Engineer: A cysteine in a target loop stands out at this site. The target is phosphoribosylformylglycinamidine synthase I from Alphaproteobacteria, possibly just one domain of it.

Target sequence: MAAHSPVMREVRAAAERGVPILGVCNGFQILVEAHLLPGALLRNAALKFSCKRVTLKVETSNSPFLRRYNAGEQIVIPSAHGEGNYFAAPDVVKQLEDDDRVAFRYAHSHNGSVKDIAGILSANRRVLGMMPHPEDAIEELTGGTDGKRLFESIVEAVAQ

Starting minibinder: MTLEEFVARHARFFRELGVRSVEVDPDDDAALRLRRDDDTVIDIYPLPSPPEGDDFIIVFRPPR

In silico complex, binder last:
Amino acid sequence: MAAHSPVMREVRAAAERGVPILGVCNGFQILVEAHLLPGALLRNAALKFSCKRVTLKVETSNSPFLRRYNAGEQIVIPSAHGEGNYFAAPDVVKQLEDDDRVAFRYAHSHNGSVKDIAGILSANRRVLGMMPHPEDAIEELTGGTDGKRLFESIVEAVAQ
Amino acid sequence: MTLEEFVARHARFFRELGVRSVEVDPDDDAALRLRRDDDTVIDIYPLPSPPEGDDFIIVFRPPR
């Protein structure tokens, strides 16, 4: 699905109406390519299947996606081996930081992402792009539950 | 990965979201439409990606 596909027309229309949107890993890259989020990601070449866990710092709870988290909290989320790294021009990074739009950072330097950014919010805070896979952290027995709160936050917010 | 395989792989995740039904979007055969017990609608757009194709965009639509 490319950034200009018919699917992305529907996603853009939803974003314009303020409908919350989550892009995970390659989905984050597509949201960036569609200009729903700023910056760029370098995609890795095809990889052997491998998973690892990363520790993220939650930088803000000010989003429908993040209300069940505390700013400063560290969480553990599965990440694909060799995932792309985020970068943006210095003035874009400064704007993201000044506007409190960095959602997650890697707690330890990872993949070379600028300022360790692992996830960002749109200006209206209703589009979230992130590299780690929160959908894989919903059960204690398989990945822990640190990603579950993201989905609980957003389904509560839209159900109101 | 087929939409059926995607659904099977993510069945636990959908249960944790309170999803009562999953269907192929009648207007877009590349999308899944999930309906929750509270009538909110979640549209999922699986993305082709190596190696497993687990990446996606999710749209969280409020109840009407």

How does the binder meet that cysteine?

Analyst: The binder's D55 rests against it, at C25. D55 lies in the binder's fourth strand, which pairs through backbone hydrogen bonds with the target's V24, L22 and P20, while the first helix lies against the target's I138 and F151. Every structure and outcome here is computed, with no assay behind it.

Engineer: What comes of G53M, in a loop, with F56Y, in the fourth strand?

Analyst: Predicted binding is improved, so this design becomes the template, the basis for further replacements. Position 53 has no lasting contact either way. Y56 keeps the backbone pairing with the target's V24 and adds a hydrogen bond to its E135. A hydroxyl suits that carboxylate, though the two replacements share the credit.

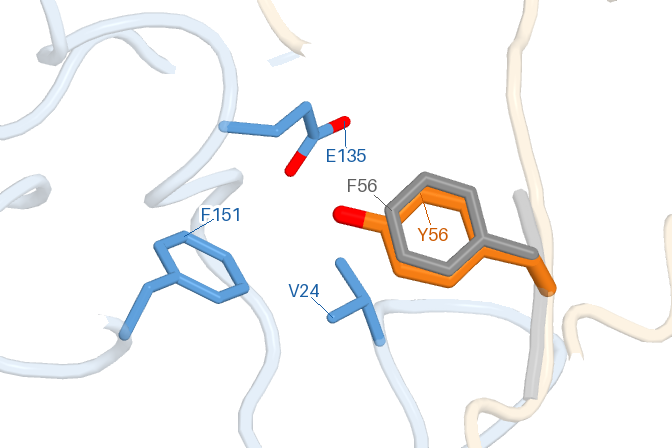
F56Y near the target's V24, E135 and F151, with the old side chain gray, the new one orange and target residues blue. Dashes in these pictures mark polar contacts in a single prediction; the text goes by what most predictions agree on, which may be fewer bonds.

Engineer: And D29P, in a loop?

Analyst: It comes out ahead in the prediction and is carried forward. Neither residue holds a steady contact, so proline may act by stiffening the loop or removing a charge. Elsewhere, the binder's F6 and H10 reach the target's E135 and E139, respectively, while Y56 loses its hydrogen bond to E135.

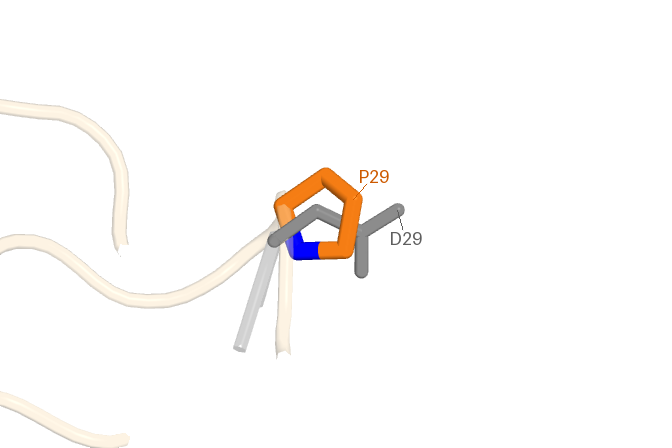
D29P, with the old binder laid onto the new pose and no target residue close enough to draw.

Engineer: What about H10Y, in the first helix, with Y56M?

Analyst: The modelled interaction gets weaker, and the template stays. H10 touches the target's I138 and hydrogen-bonds to E139, whereas Y10 lies against E135. M56 keeps the strand pairing and contact with E135 but has no aromatic ring. Either replacement could be responsible.

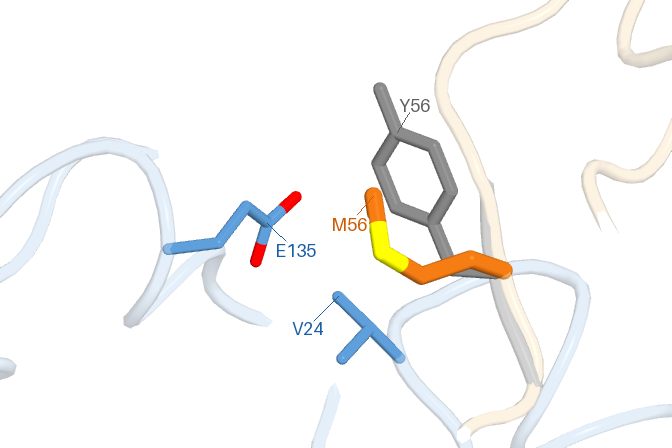
Y56M beside the target's V24 and E135.

Engineer: How do T40L and Y45R, both in the third strand, fare?

Analyst: Predicted binding is essentially unchanged, so neither is kept. Where threonine meets only the target's V158, leucine also reaches V155 and A159. R45 retains tyrosine's contact with the target's V7 and adds a salt bridge to E10. The binder's R36 loses a hydrogen bond to the target's V155 backbone, which may offset those gains.

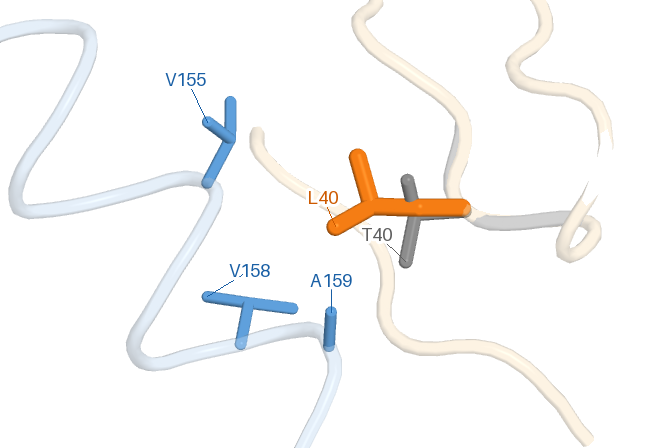
T40L with the target's V155, V158 and A159.

Engineer: Take F6N, in the first helix, together with Y56V.

Analyst: That pair is predicted to destabilize the complex greatly and is dropped. Both original rings lie against the target's E135, and neither new residue does, although V56 still pairs with V24. Removing so much aromatic surface from one spot is a plausible cause.

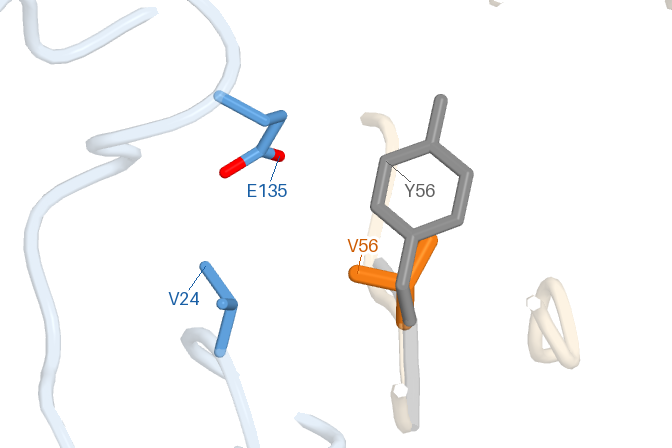
Y56V next to the target's V24 and E135.

Engineer: What does Y45I do?

Analyst: It falls far behind in the prediction and is set aside. Isoleucine touches the target's V7 just as tyrosine does, so that contact doesn't explain it. Since the design with arginine here holds level, this position may need a long side chain with a polar tip.

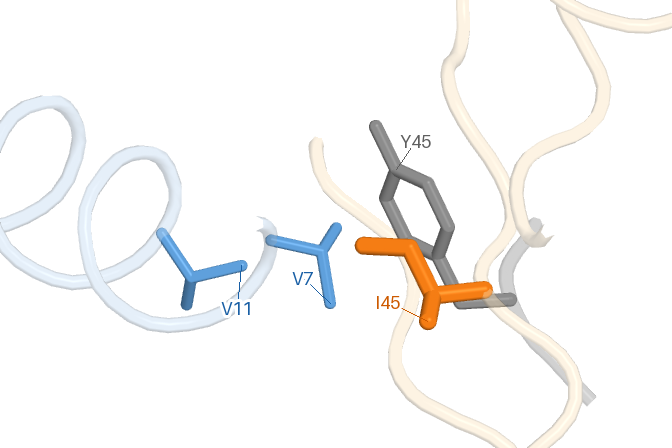
Y45I facing the target's V7 and V11.

Engineer: And P48Y, in the loop after that strand?

Analyst: The prediction hardly moves, and proline stays. The backbone of P48 hydrogen-bonds to the target's N26, which Y48 only grazes. The binder's P29 gains contact with the target's V7 and E10, but the binder's D28 also nears that like-charged glutamate, so the effects may cancel.

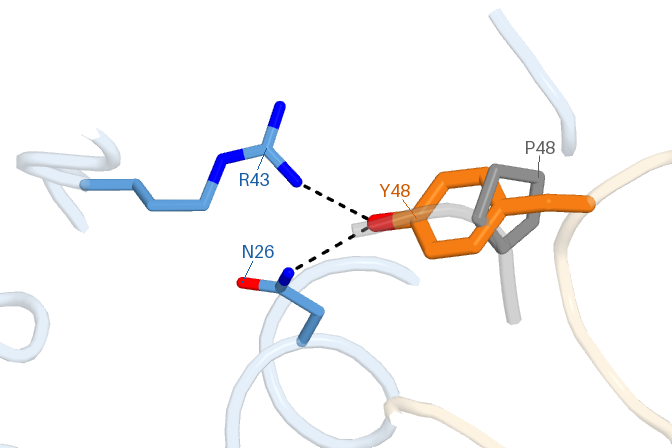
P48Y near the target's N26 and R43.

Engineer: What about F6Q alone?

Analyst: It is inferior by the score, so F6 remains. Glutamine gives up the ring's contact with the target's E135, and the binder's H10 loses the target's I138 and E139. Both designs with an amide here suffer, suggesting that the hydrophobic ring helps seat the helix.

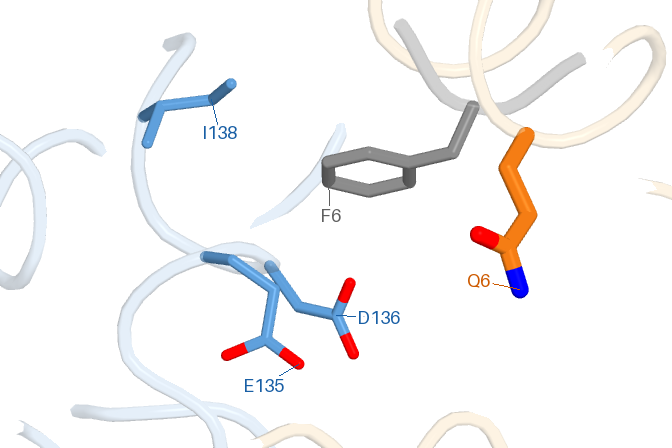
F6Q with the target's E135, D136 and I138.

Engineer: How about F13Y, in the first helix, with P51S, in a loop?

Analyst: Together they are predicted to stabilize the complex, giving a new template. Y13 keeps phenylalanine's contacts with the target's I138, K148 and F151 and adds a hydrogen bond to the K148 backbone. Position 51 stays clear of the target, while D55 gains a hydrogen bond to the target's H133. The hydroxyl is an appealing explanation but isn't isolated. F6 loses its contact with the target's E135 here too, so that contact seems dispensable.

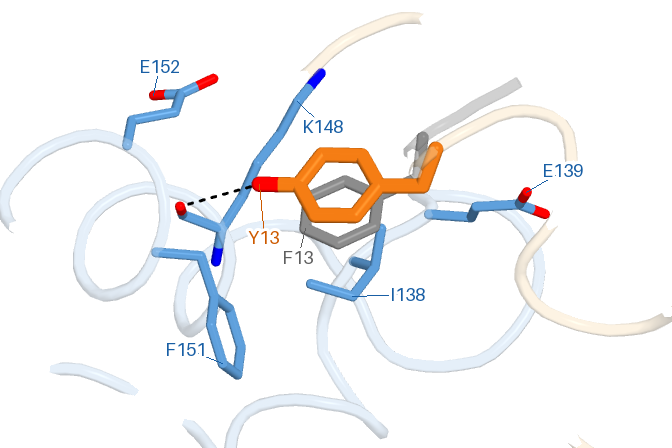
F13Y among the target's I138, K148 and F151.

Engineer: What follows from D54A and R61I, at opposite ends of the fourth strand?

Analyst: Predicted binding is sharply reduced, and the template holds. D54 only skims the target's H133, whereas A54 hydrogen-bonds to it through the backbone. R61 brushes the target's A14 and V19, and I61 only V19. The binder's D55 loses its bond to H133 and Y45 its contact with the target's E10, hinting at a shifted fit.

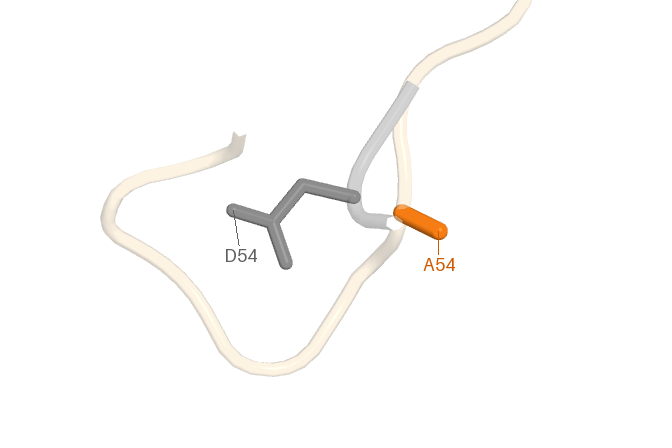
D54A, with no target residue near enough to be drawn.

Engineer: And V59E, in the middle of that strand?

Analyst: The modelled interaction gets much weaker, so valine stays. V59 nestles against the target's A14 and V19. Glutamate keeps A14 but brings its negative charge into this nonpolar patch and close to the target's E10, which probably repels it.

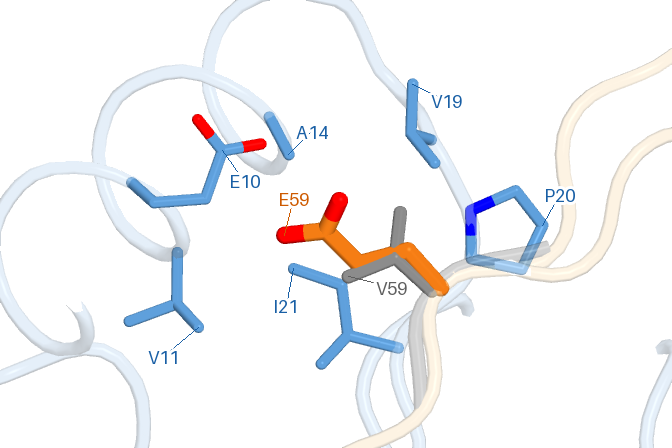
V59E with the target's E10, A14 and V19.

Engineer: What happens with R61I by itself?

Analyst: It is superior by the score and joins the template. Arginine's faint contact with the target's A14 and V19 gives way to a faint one with V158, which the binder's P62 now rests against. A β-branched residue may suit the strand's end. The earlier loss therefore points to D54A, alone or in that combination.

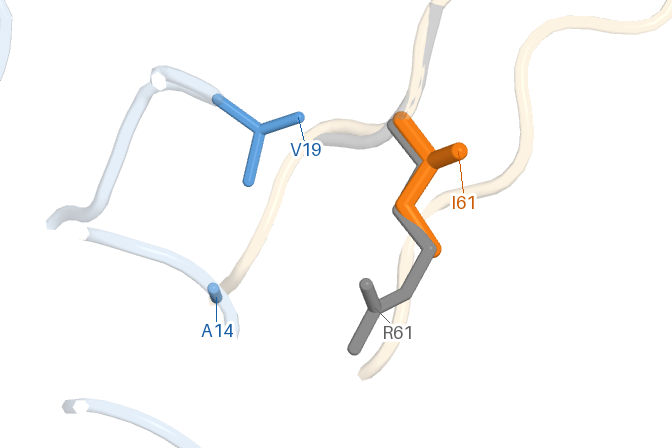
R61I near the target's A14 and V19.

Engineer: What about R9K, in the first helix?

Analyst: Predicted binding stays about level, and it isn't adopted. Arginine has no regular partner, while lysine forms a salt bridge with the target's D136. If that bridge is exposed to water, it may be worth little.

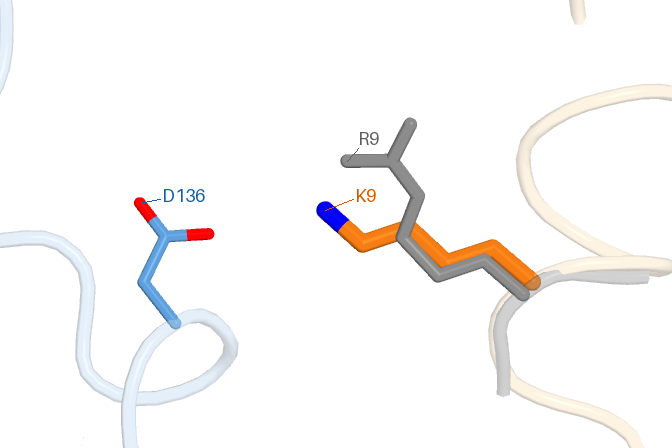
R9K beside the target's D136.

Engineer: Consider I58F, in the fourth strand, with P62V, just beyond it.

Analyst: The design comes out far behind in the prediction and is discarded. In the template, I58 pairs with and lies against the target's L22, and P62 touches V19 and V158. The altered binder can't be placed reliably, so its contacts are unknown. The ring might crowd the pairing, or valine might loosen the loop.

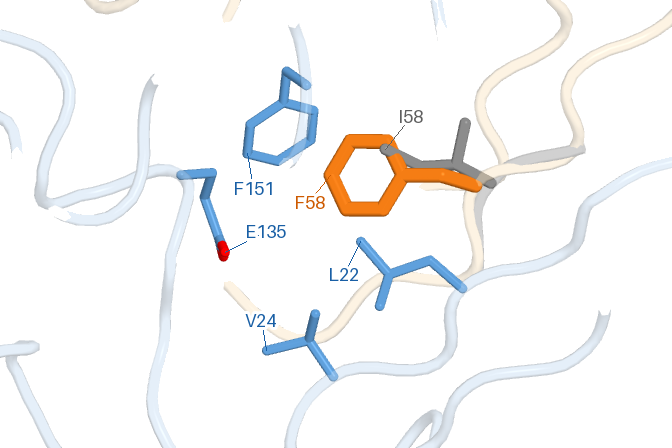
I58F with the target's L22, V24 and F151.

Engineer: And P50D, in a loop, with V59E?

Analyst: Predicted binding is heavily reduced, leaving the template as it is. Unlike proline, D50 engages the target, through a salt bridge to R43. But E59 again sits by the target's E10 and gives up valine's contacts with V19 and I21. Whatever the bridge offers, it doesn't rescue the pair.

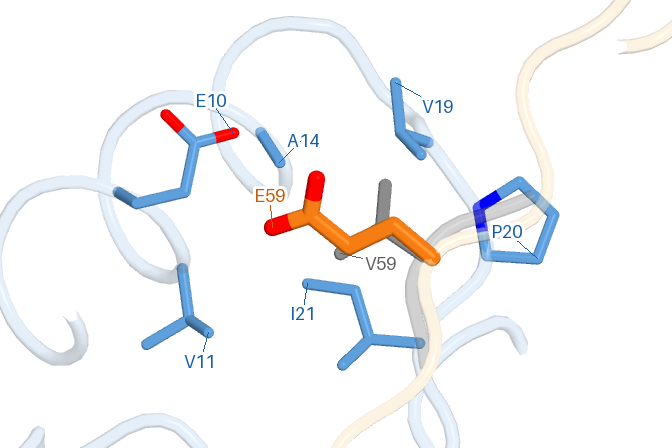
V59E near the target's E10, V19 and I21.

Engineer: How does V59E alone fare on this template?

Analyst: It is predicted to destabilize the complex severely and isn't kept. The same nonpolar contacts vanish and the same like charges meet, so P50D isn't needed to account for the previous loss.

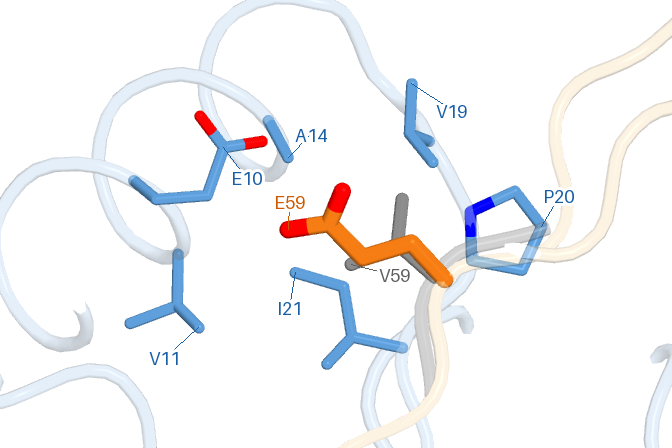
V59E amid the target's E10, A14, V19 and I21.

Engineer: What about L47K, in the third strand, with I57A, in the fourth?

Analyst: The pair is far inferior by the score and is left out. L47 normally covers the target's N26 and I30, and I57 meets V11, G27 and I30. The new design's position is too uncertain to read contacts from. Adding charge and removing bulk could both spoil this largely hydrophobic patch.

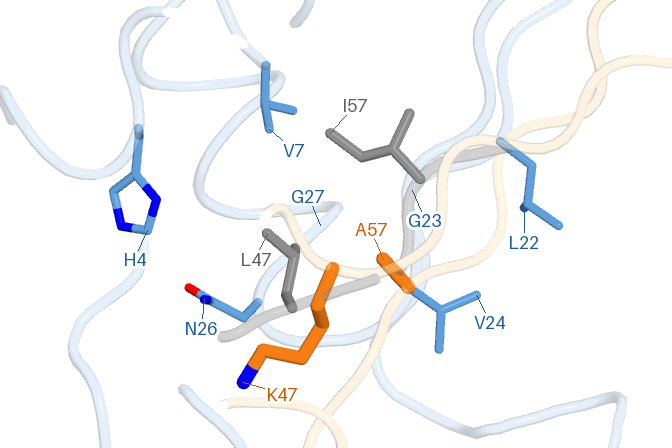
I57A and L47K laid onto the earlier design's pose, near the target's V7, N26 and G27.

Engineer: And I42V, in the third strand?

Analyst: The modelled interaction gets far weaker, so isoleucine stays. I42 only grazes the target's V155, and with valine no dependable arrangement emerges. So slight a contact doesn't explain the loss, and the missing methyl group may matter to the binder's own core.

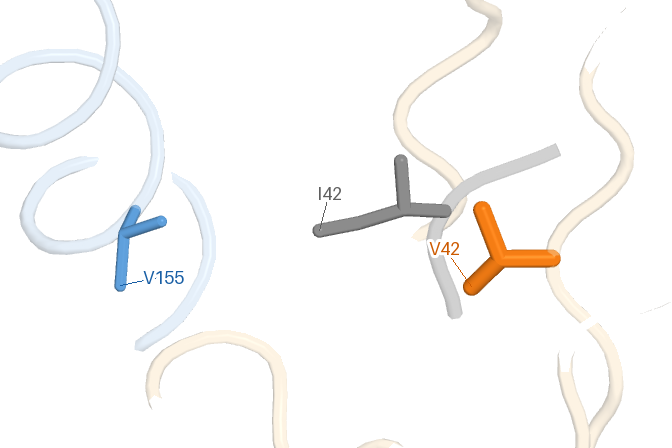
I42V next to the target's V155.

Engineer: Which design is best overall?

Analyst: The template carrying F13Y, D29P, P51S, G53M, F56Y and R61I. It comes out far ahead of the start in the prediction, with a confidently modelled interface.

Final sequence: MTLEEFVARHARYFRELGVRSVEVDPDDPAALRLRRDDDTVIDIYPLPSPSEMDDYIIVFIPPR

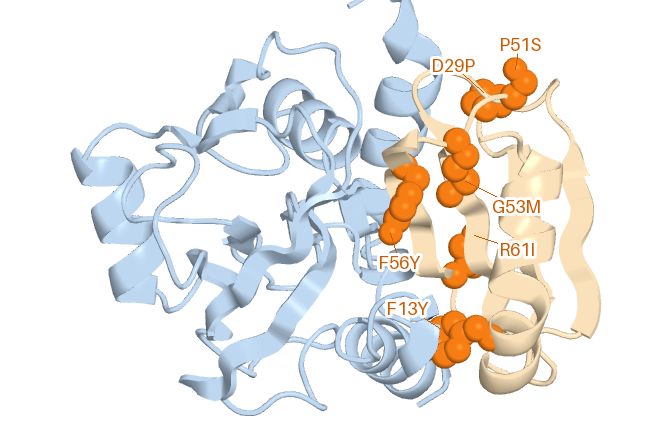
The whole final complex, with the target pale blue, the binder pale orange and side chains that differ from the start as orange spheres.

Engineer: So what does this target want from a binder?

Analyst: The predictions favor a strand whose positions 56, 58 and 60 pair with the target's V24, L22 and P20. It carries hydrophobic side chains from I57 to F60, with D55 bonding to the target's N26, R43 and H133 beside the cysteine. L47 helps cover the target's I30. Tyrosines at 13, 45 and 56 offer a ring plus a hydrogen bond, to the target's K148 backbone, E10 and E135 respectively. Proline at 29 and isoleucine at 61 are favored despite little direct contact.

The predictions disfavor glutamate at 59, amides at 6, isoleucine at 45 and valine at 42. Shrinking 54 or 57, enlarging 58, charging 47, swapping out P62 and removing the ring at 56 are suspect too, though each appears only in a pair. No design that gains a salt bridge at a replaced position comes out ahead, so the nonpolar fit along the paired strand is what to protect first.